Side-chain replacements in a minibinder against a nuclease A inhibitor-like protein

The target was a nuclease A inhibitor-like protein from Oscillatoriales, possibly a single domain of the full protein. The binding site lay mostly on loops, with adjoining stretches of helix and strand. All structures and binding effects described here were predicted by computation, and none was measured.

Target sequence: MTQSITEELANLTQDLLWMSEADYPWEVVSYDCSNVTPENLLEQSNLPSDTLIKTVTIERFFAPALREQSWHNEEERATRNRFQQLFNFLNEQLNDLIVYRFGEVEIDVYVLGTVEDKTVGLKTTLVET

Starting binder, 93 residues: SEEGKELYRLVRRFRKAVEKKNKEETEKVKKEILEKAEKVGMDVELAKLLLEKIEYYEDQPKEAYYYFLRTVKKKYPELWKEFREGIKEVAKQ

Predicted structure:
């Protein structure tokens, strides 16, 4: 089941870009434990040990991507719909959903949930100046 | 060239002025952006339209601001290279 979830996450996020000052692809991540912590993620990264860590809910994180705007053309509406599909999939397939944000300005983001004693999710990088 | 990086800095400054609801600064920077857009070969009417979207949604202007940046990336790839350099400079601070 974990393999099928990771395949669908890859399909849902192909060529999908979060709106920030730079475009980074989503990367599917998987860990063989259900207790991944932001400290564990930081230790495995090349980031400084004093990197700012923020935790947010999946709802709060996705809210800007799900917002409808009257000026959206077909492309922006399609992107919003893809984020809605991704958000629904995460909520339907994963438990204990959480978002970790590492750093400032250049922010590494992990969207994680648990299934069958494993952690599965997505990683990207945002630029917010 | 420095012209494209300066345009990026002006657009970022414009978004921040809108976020702070500083109408005087918003109008000042808008004029500077339109002058710079002409110099770098960006369609001035397109730039004006994009800035108006940022102003219109002043309570949450970031989406319209990112739309400006993506429009540059899509329509003006050489200018976008200069925007990327400006972004990198801010990110290093």
């Amino acid at each position: 089941m974990t393999q099928s979830i990771t395949e669908e996450l890859a399909n849902l996020t192909q060529d999908l870009l979060w709106m920030s000052e730079a475009d980074y692809p989503w990367e599917v991540v998987s860990y063989d434990c259900s207790n991944v912590t932001p400290e564990n993620l930081l230790e495995q990264s090349n980031l400084p040990s004093d990197t700012l860590i923020k935790t947010v809910t999946i709802e709060r994180f996705f809210a800007p991507a799900l917002r409808e705007q009257s000026w959206h053309n077909e492309e922006e509406r399609a992107t919003r719909n893809r984020f809605q599909q991704l958000f629904n999939f995460l909520n339907e397939q994963l438990n204990d959903l959480i978002v970790y944000r590492f750093g400032e300005v250049e922010i590494d983001v992990y969207v994680l949930g648990t299934v069958e004693d494993k952690t599965v999710g997505l990683k990207t990088t945002l630029v917010e100046t | 060239s420095e012209e494209g990086k300066e345009l990026y800095r002006l657009v970022r400054r414009f978004r921040k002025a809108v976020e702070k609801k500083n109408k005087e600064e918003t109008e000042k920077v808008k004029k500077e952006i339109l002058e710079k857009a002409e110099k770098v070969g960006m369609d001035v009417e397109l730039a004006k339209l994009l800035l108006e979207k940022i102003e219109y949604y002043e309570d949450q202007p970031k989406e319209a601001y990112y739309y400006f940046l993506r429009t540059v990336k899509k329509k003006y790839p050489e200018l976008w290279k200069e925007f990327r350099e400006g972004i990198k400079e801010v990110a290093k601070q």

On the target, the site took in the loop from Leu17 to Asp23, the region from Pro64 to Glu76, Val105 and Glu106, and the chain end at Thr129. Each step modified the best design so far and was compared with it.

Once the Arg15Tyr variant was adopted, the binder was predicted to bind more loosely. Arg15, in the binder's first helix, had formed a salt bridge with target Glu21, whereas the variant could not be placed reliably on the target. Tyrosine carries no positive charge, so loss of that pairing was a plausible cause. The starting design was kept.

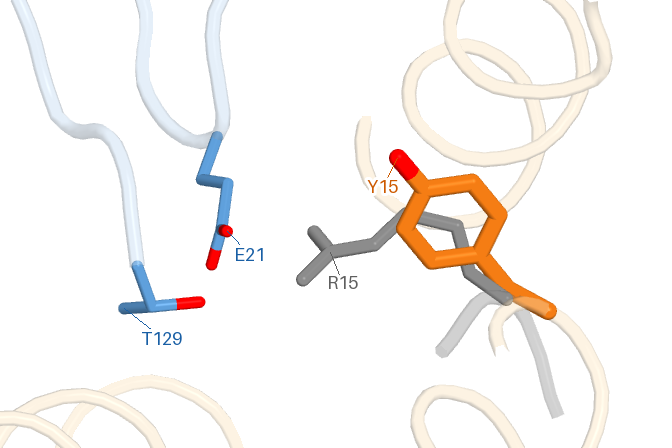
Arg15Tyr near target Glu21 and Thr129, with the old side chain gray, the new one orange and target residues blue. The close-ups each come from a single predicted structure, whose polar contacts are dashed; the text follows the consensus of the predictions, so the two can differ.

Editing the binder by Arg70Tyr gave weaker predicted binding. From the fourth helix, binder Arg70 had hydrogen-bonded to the backbone of target Trp18, rested against Met19 and paired with Asp23. No dependable binding arrangement emerged with tyrosine, whose large, rigid ring may have fitted this loop poorly. The replacement was dropped.

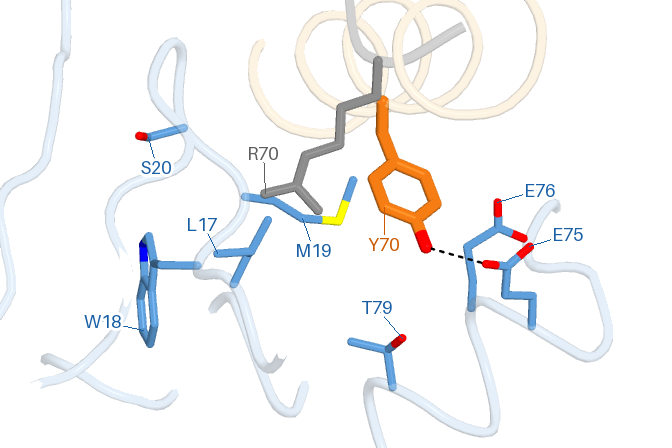
Arg70Tyr with target Leu17 to Ser20, Glu75, Glu76 and Thr79.

Arg70His had essentially no effect on predicted binding. Histidine gave up the links to target Trp18 and Asp23, but stayed against Met19 and hydrogen-bonded to the backbone of Ser20. Binder Tyr57 also gained a hydrogen bond to target Gln69. The salt bridge at position 70 thus appeared dispensable when a compact polar ring supplied other contacts. Arg70 was retained.

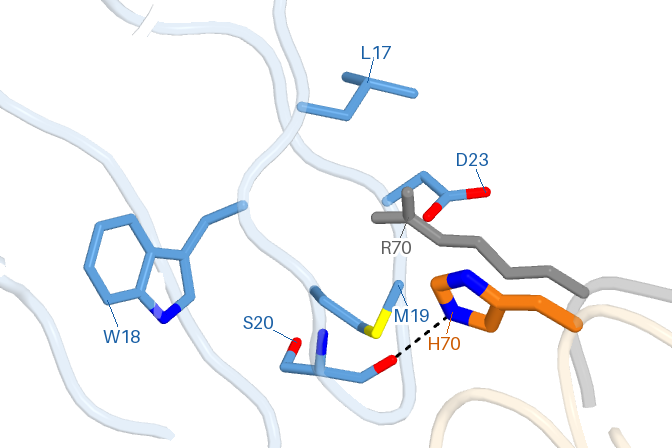
Arg70His beside target Leu17 to Ser20 and Asp23.

With Ala91Asn adopted, the binder was expected to bind much as before. Alanine, in the fifth helix, had lain against target Glu106. Asparagine hydrogen-bonded to that residue and reached Val105, but an exposed hydrogen bond often gains little over bonding to water. It was not carried forward.

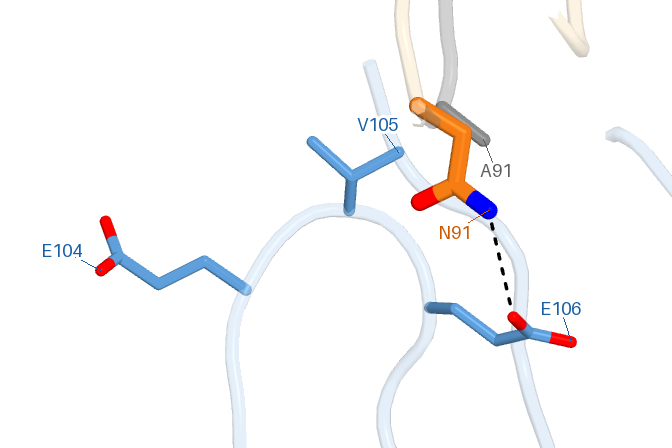
Ala91Asn next to target Glu104, Val105 and Glu106.

Edited by Gln60Lys, the binder was predicted to bind about as strongly. Gln60, in a binder loop, had hydrogen-bonded to target Arg67, and lysine instead put a positive charge close to that arginine. Elsewhere, binder Tyr8 gained a hydrogen bond to target Thr129. The new bond, or screening by solvent, may have offset the repulsion. Gln60 stayed.

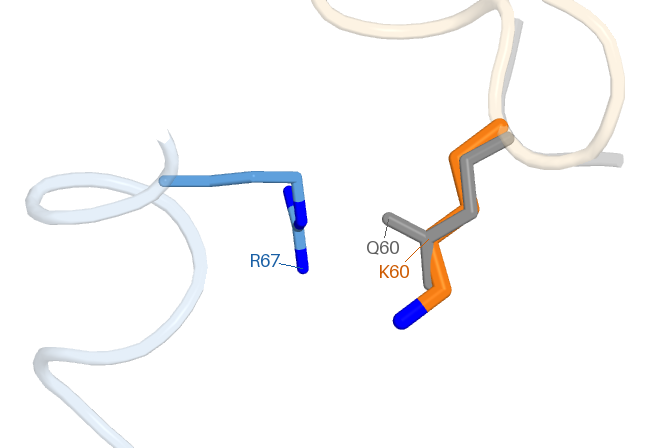
Gln60Lys and target Arg67.

Tyr57Pro was favorable for predicted binding. Tyrosine, in the same binder loop, had hydrogen-bonded to target Ser70 and leaned on Trp71, while proline made no lasting contact. Its neighbors engaged instead: binder Glu58 hydrogen-bonded to target Ser70, including its backbone, and binder Asp59 settled against target Arg67. Binder Glu63 lost its contacts with target Trp71 and His72. Proline restricts the backbone and probably helped by reshaping the loop. This variant became the best design so far.

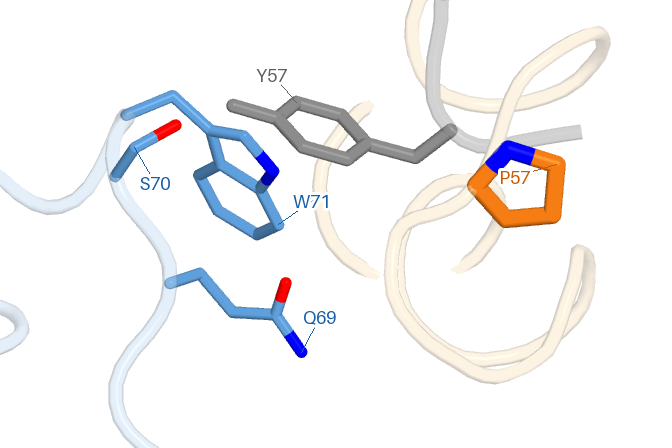
Tyr57Pro near target Gln69, Ser70 and Trp71.

Once Ala91Met was introduced, modelled binding stayed about the same. Methionine extended the contact from target Glu106 to Val105 and Val127. A flexible nonpolar chain suits such valines, yet the wider coverage brought no clear gain, and the variant was set aside.

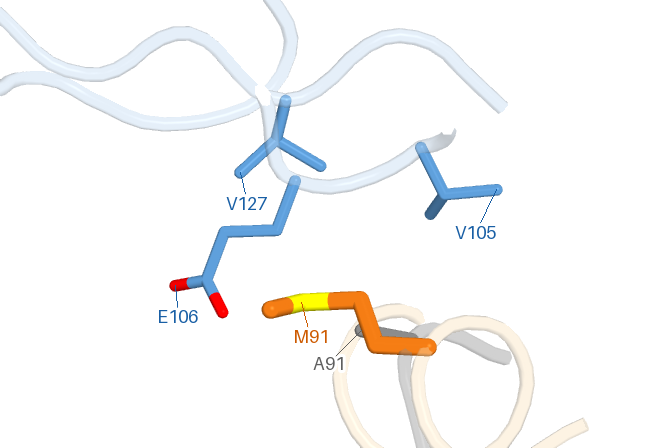
Ala91Met with target Val105, Glu106 and Val127.

When the binder was edited by Lys16His + Tyr66Met, it was predicted to bind less strongly. Binder Lys16 had hydrogen-bonded to the backbone of target Thr129, which the shorter histidine only grazed. Binder Met66 preserved tyrosine's contacts with target Met19, Ser20 and Glu21 and added Glu128, while binder Arg70 switched its salt bridge from target Asp23 to Glu76. The lost hydrogen bond, the lost aromatic ring or the shifted arginine could each have mattered. Neither replacement was kept.

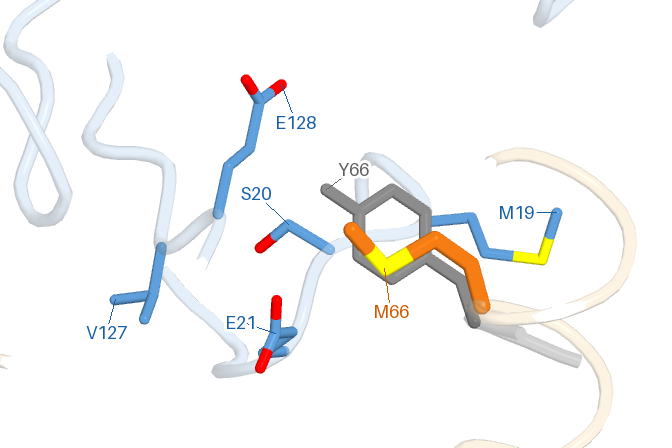
Tyr66Met among target Met19, Ser20, Glu21, Val127 and Glu128.

Glu58Ala + Glu63Leu + Ala64Leu was highly unfavorable for predicted binding. Binder Glu58 had contacted target Gln69 and hydrogen-bonded to Ser70. Binder Glu63 had paired with target Arg67 and hydrogen-bonded to Gln69, and binder Ala64 had just brushed target Trp71. The variant had no trustworthy placement. Nonpolar side chains could not reproduce the glutamates' bonds, and leucine at 64 may have been too bulky, but these causes could not be separated. All three were discarded.

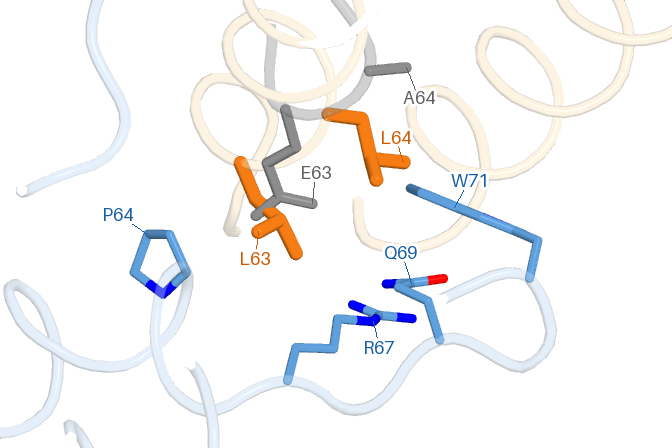
Glu63Leu and Ala64Leu facing target Pro64, Arg67, Gln69 and Trp71.

Once the Ala64Pro variant was adopted, the binder was predicted to bind more tightly. Near the start of the binder's fourth helix, proline turned alanine's marginal contact with target Trp71 into close packing. Proline rings sit well against aromatic side chains and are readily accommodated in a helix's first turn, which may explain the gain. The replacement joined Tyr57Pro in the best design so far.

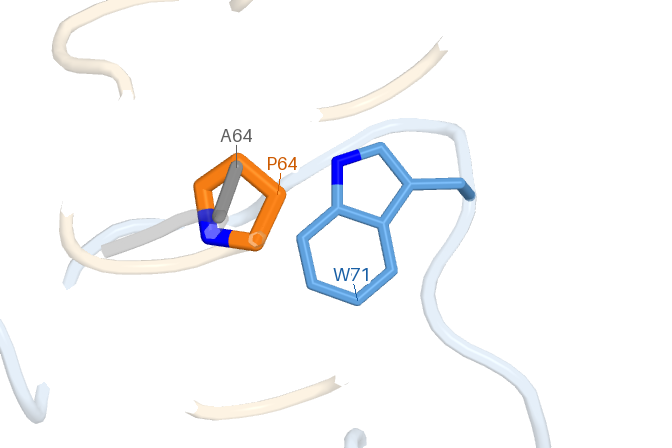
Ala64Pro beside target Trp71.

Editing by Arg12Leu + Glu63Asp gave much weaker predicted binding, and the position of the binder became uncertain. Binder Arg12 had lain against target Thr129 and hydrogen-bonded to it, including its backbone, which leucine's side chain cannot do. Binder Glu63 had hydrogen-bonded to target Gln69, and aspartate kept the charge with less reach. Either change might have been responsible, and neither was retained.

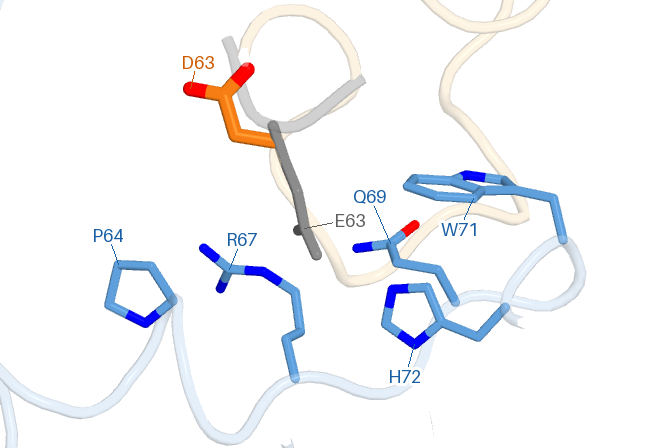
Glu63Asp, laid onto the earlier design's pose, with target Pro64, Arg67, Gln69, Trp71 and His72.

Gln60Arg + Arg70His + Val90Ala was unfavorable for computed binding. Binder position 60 had no persistent target contact before or after. Binder His70 again traded the salt bridge with target Asp23 for contacts with Met19 and the Ser20 backbone, and binder Ala90 touched target Thr129 as valine had. Because Arg70His had been neutral in the starting design, these contacts did not readily explain the decline. The set was rejected.

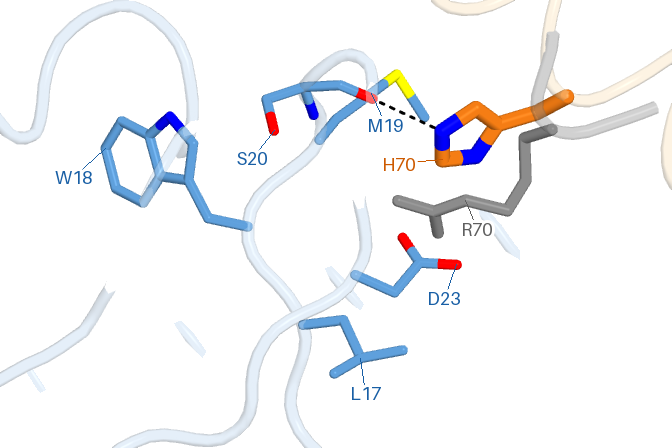
Arg70His alongside target Leu17 to Ser20 and Asp23.

With Val90Ala alone, the binder was expected to bind as before. The smaller side chain in the fifth helix still met target Thr129, so a methyl group seemed sufficient. This suggested that the preceding loss involved the other replacements or the combination. The best design so far was unchanged.

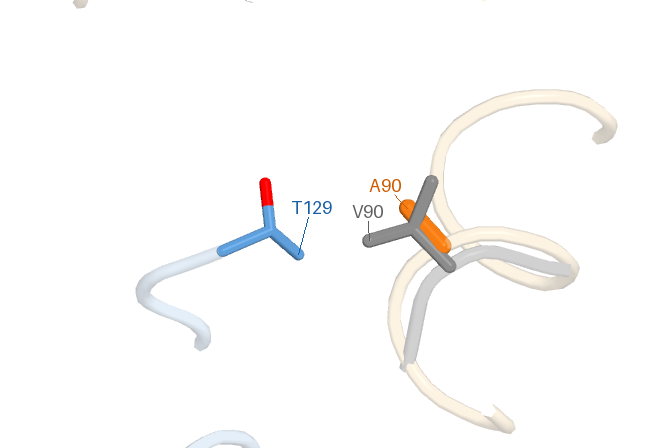
Val90Ala and target Thr129.

Edited by Leu49Lys + Val90Ala + Ala91Met, the binder was predicted to bind more strongly. Binder Ala90 remained against target Thr129, and binder Met91 spread from target Glu106 onto Val105 and Val127. Position 49, in the binder's third helix, made no stable target contact as leucine or lysine. The replacements at 90 and 91 had each been neutral alone, so they may have worked together, or lysine may have helped indirectly, perhaps through attraction to the acidic target. All three were carried forward.

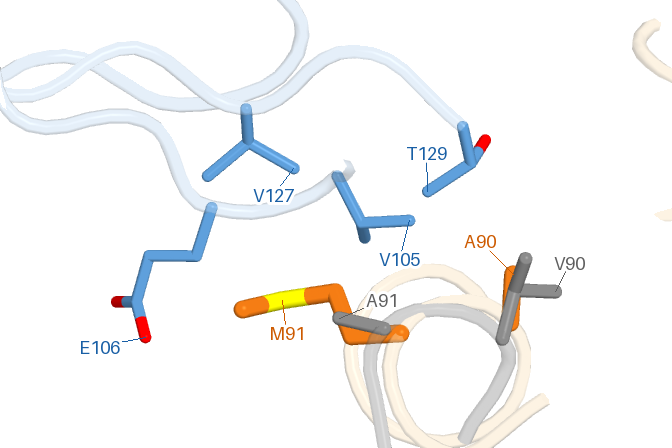
Ala91Met and Val90Ala with target Val105, Glu106, Val127 and Thr129.

Tyr8Phe + Arg84Lys was favorable for predicted binding. Tyr8, in the binder's first helix, had hydrogen-bonded to target Glu21 and Thr129, whereas phenylalanine, lacking the hydroxyl, only skimmed them. Neither residue at binder position 84 held a contact with the target. The contacts did not account for the gain, although it suggested that the hydroxyl was not needed. Both replacements entered the best design so far.

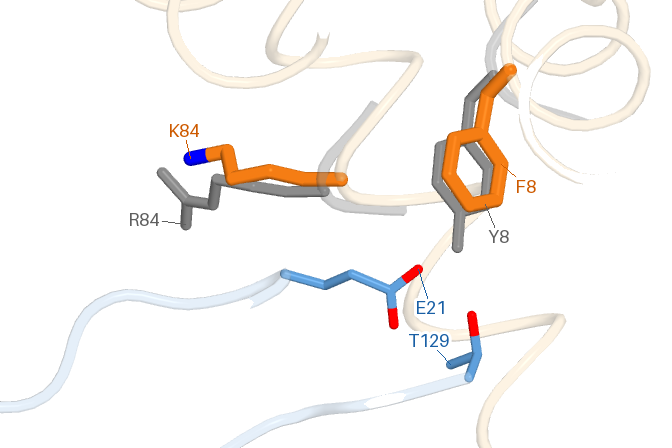
Tyr8Phe and Arg84Lys, with target Glu21 and Thr129.

Once Arg12Leu + Lys74Glu was adopted, the binder was predicted to bind far more loosely, with no reliable placement. Leucine again removed the side chain that bonded to target Thr129. Binder Lys74 had formed a salt bridge with target Glu75, and glutamate would set like charges against each other there. Both variants containing Arg12Leu fared badly, which implicated that replacement without isolating it. The pair was dropped.

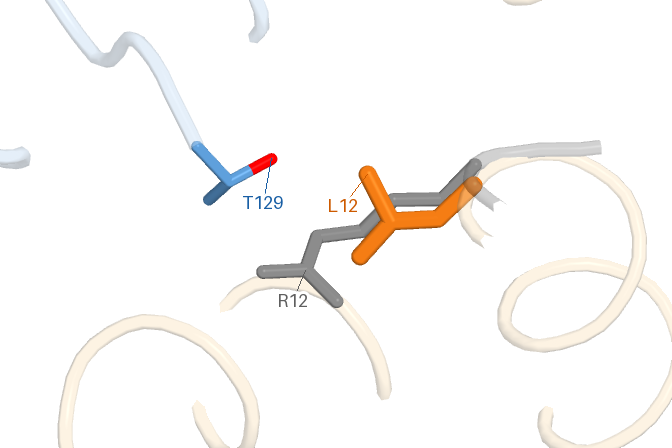
Arg12Leu near target Thr129.

Editing by Asn22Asp left predicted binding about as strong. This binder loop position had no sustained contact with the target in either form, so the added charge probably lay too far away to matter. It was not kept.

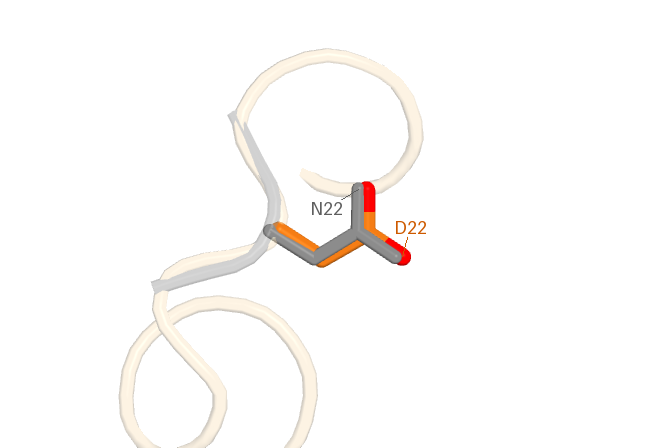
Asn22Asp, with no target residue close enough to be drawn.

The best design overall carried Tyr8Phe + Leu49Lys + Tyr57Pro + Ala64Pro + Arg84Lys + Val90Ala + Ala91Met. Its interface was modelled with confidence, and its predicted binding was far better than that of the starting design.

Final binder: SEEGKELFRLVRRFRKAVEKKNKEETEKVKKEILEKAEKVGMDVELAKKLLEKIEYPEDQPKEPYYYFLRTVKKKYPELWKEFKEGIKEAMKQ

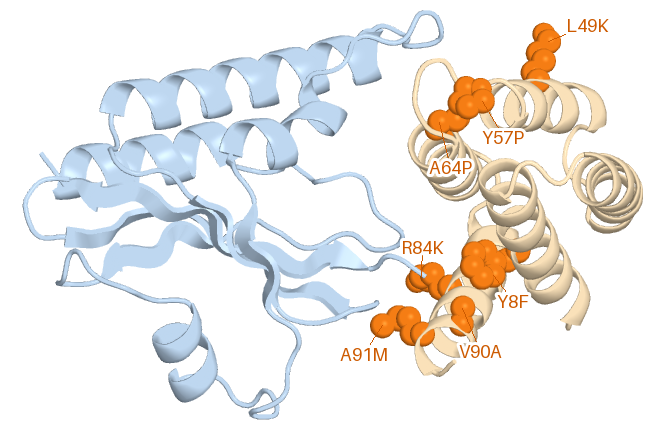
The final complex, with the target pale blue, the binder pale orange and side chains that differ from the start as orange spheres.

Overall, the predictions favored positive binder side chains facing the target's acidic residues: Arg15 at Glu21, Arg70 and Lys73 at Asp23, and Lys74 at Glu75, with Arg12 hydrogen-bonding to target Thr129. Around target Arg67, Gln69 and Ser70 they favored the opposite charge, supplied by binder Glu58, Asp59 and Glu63. Proline was preferred at binder position 57, apparently for loop shape, and at 64, where it joined Lys53 and Tyr67 against target Trp71. Binder Tyr65, Tyr66, Leu69 and Ile87 covered the target's Met19 to Glu21 stretch, though most of these were never varied. A small residue at binder position 90 and methionine at 91 suited the target's Val105, Glu106, Val127 and Thr129, with a gain seen only in combination with Leu49Lys.

The predictions disfavored tyrosine at binder position 15 or 70. On the less direct evidence of combined replacements, they also argued against leucine at 12, an acid at 74, the pairing of His16 with Met66, and removing or shortening the glutamates at 58 and 63. Additional contacts alone did not reliably improve predicted binding.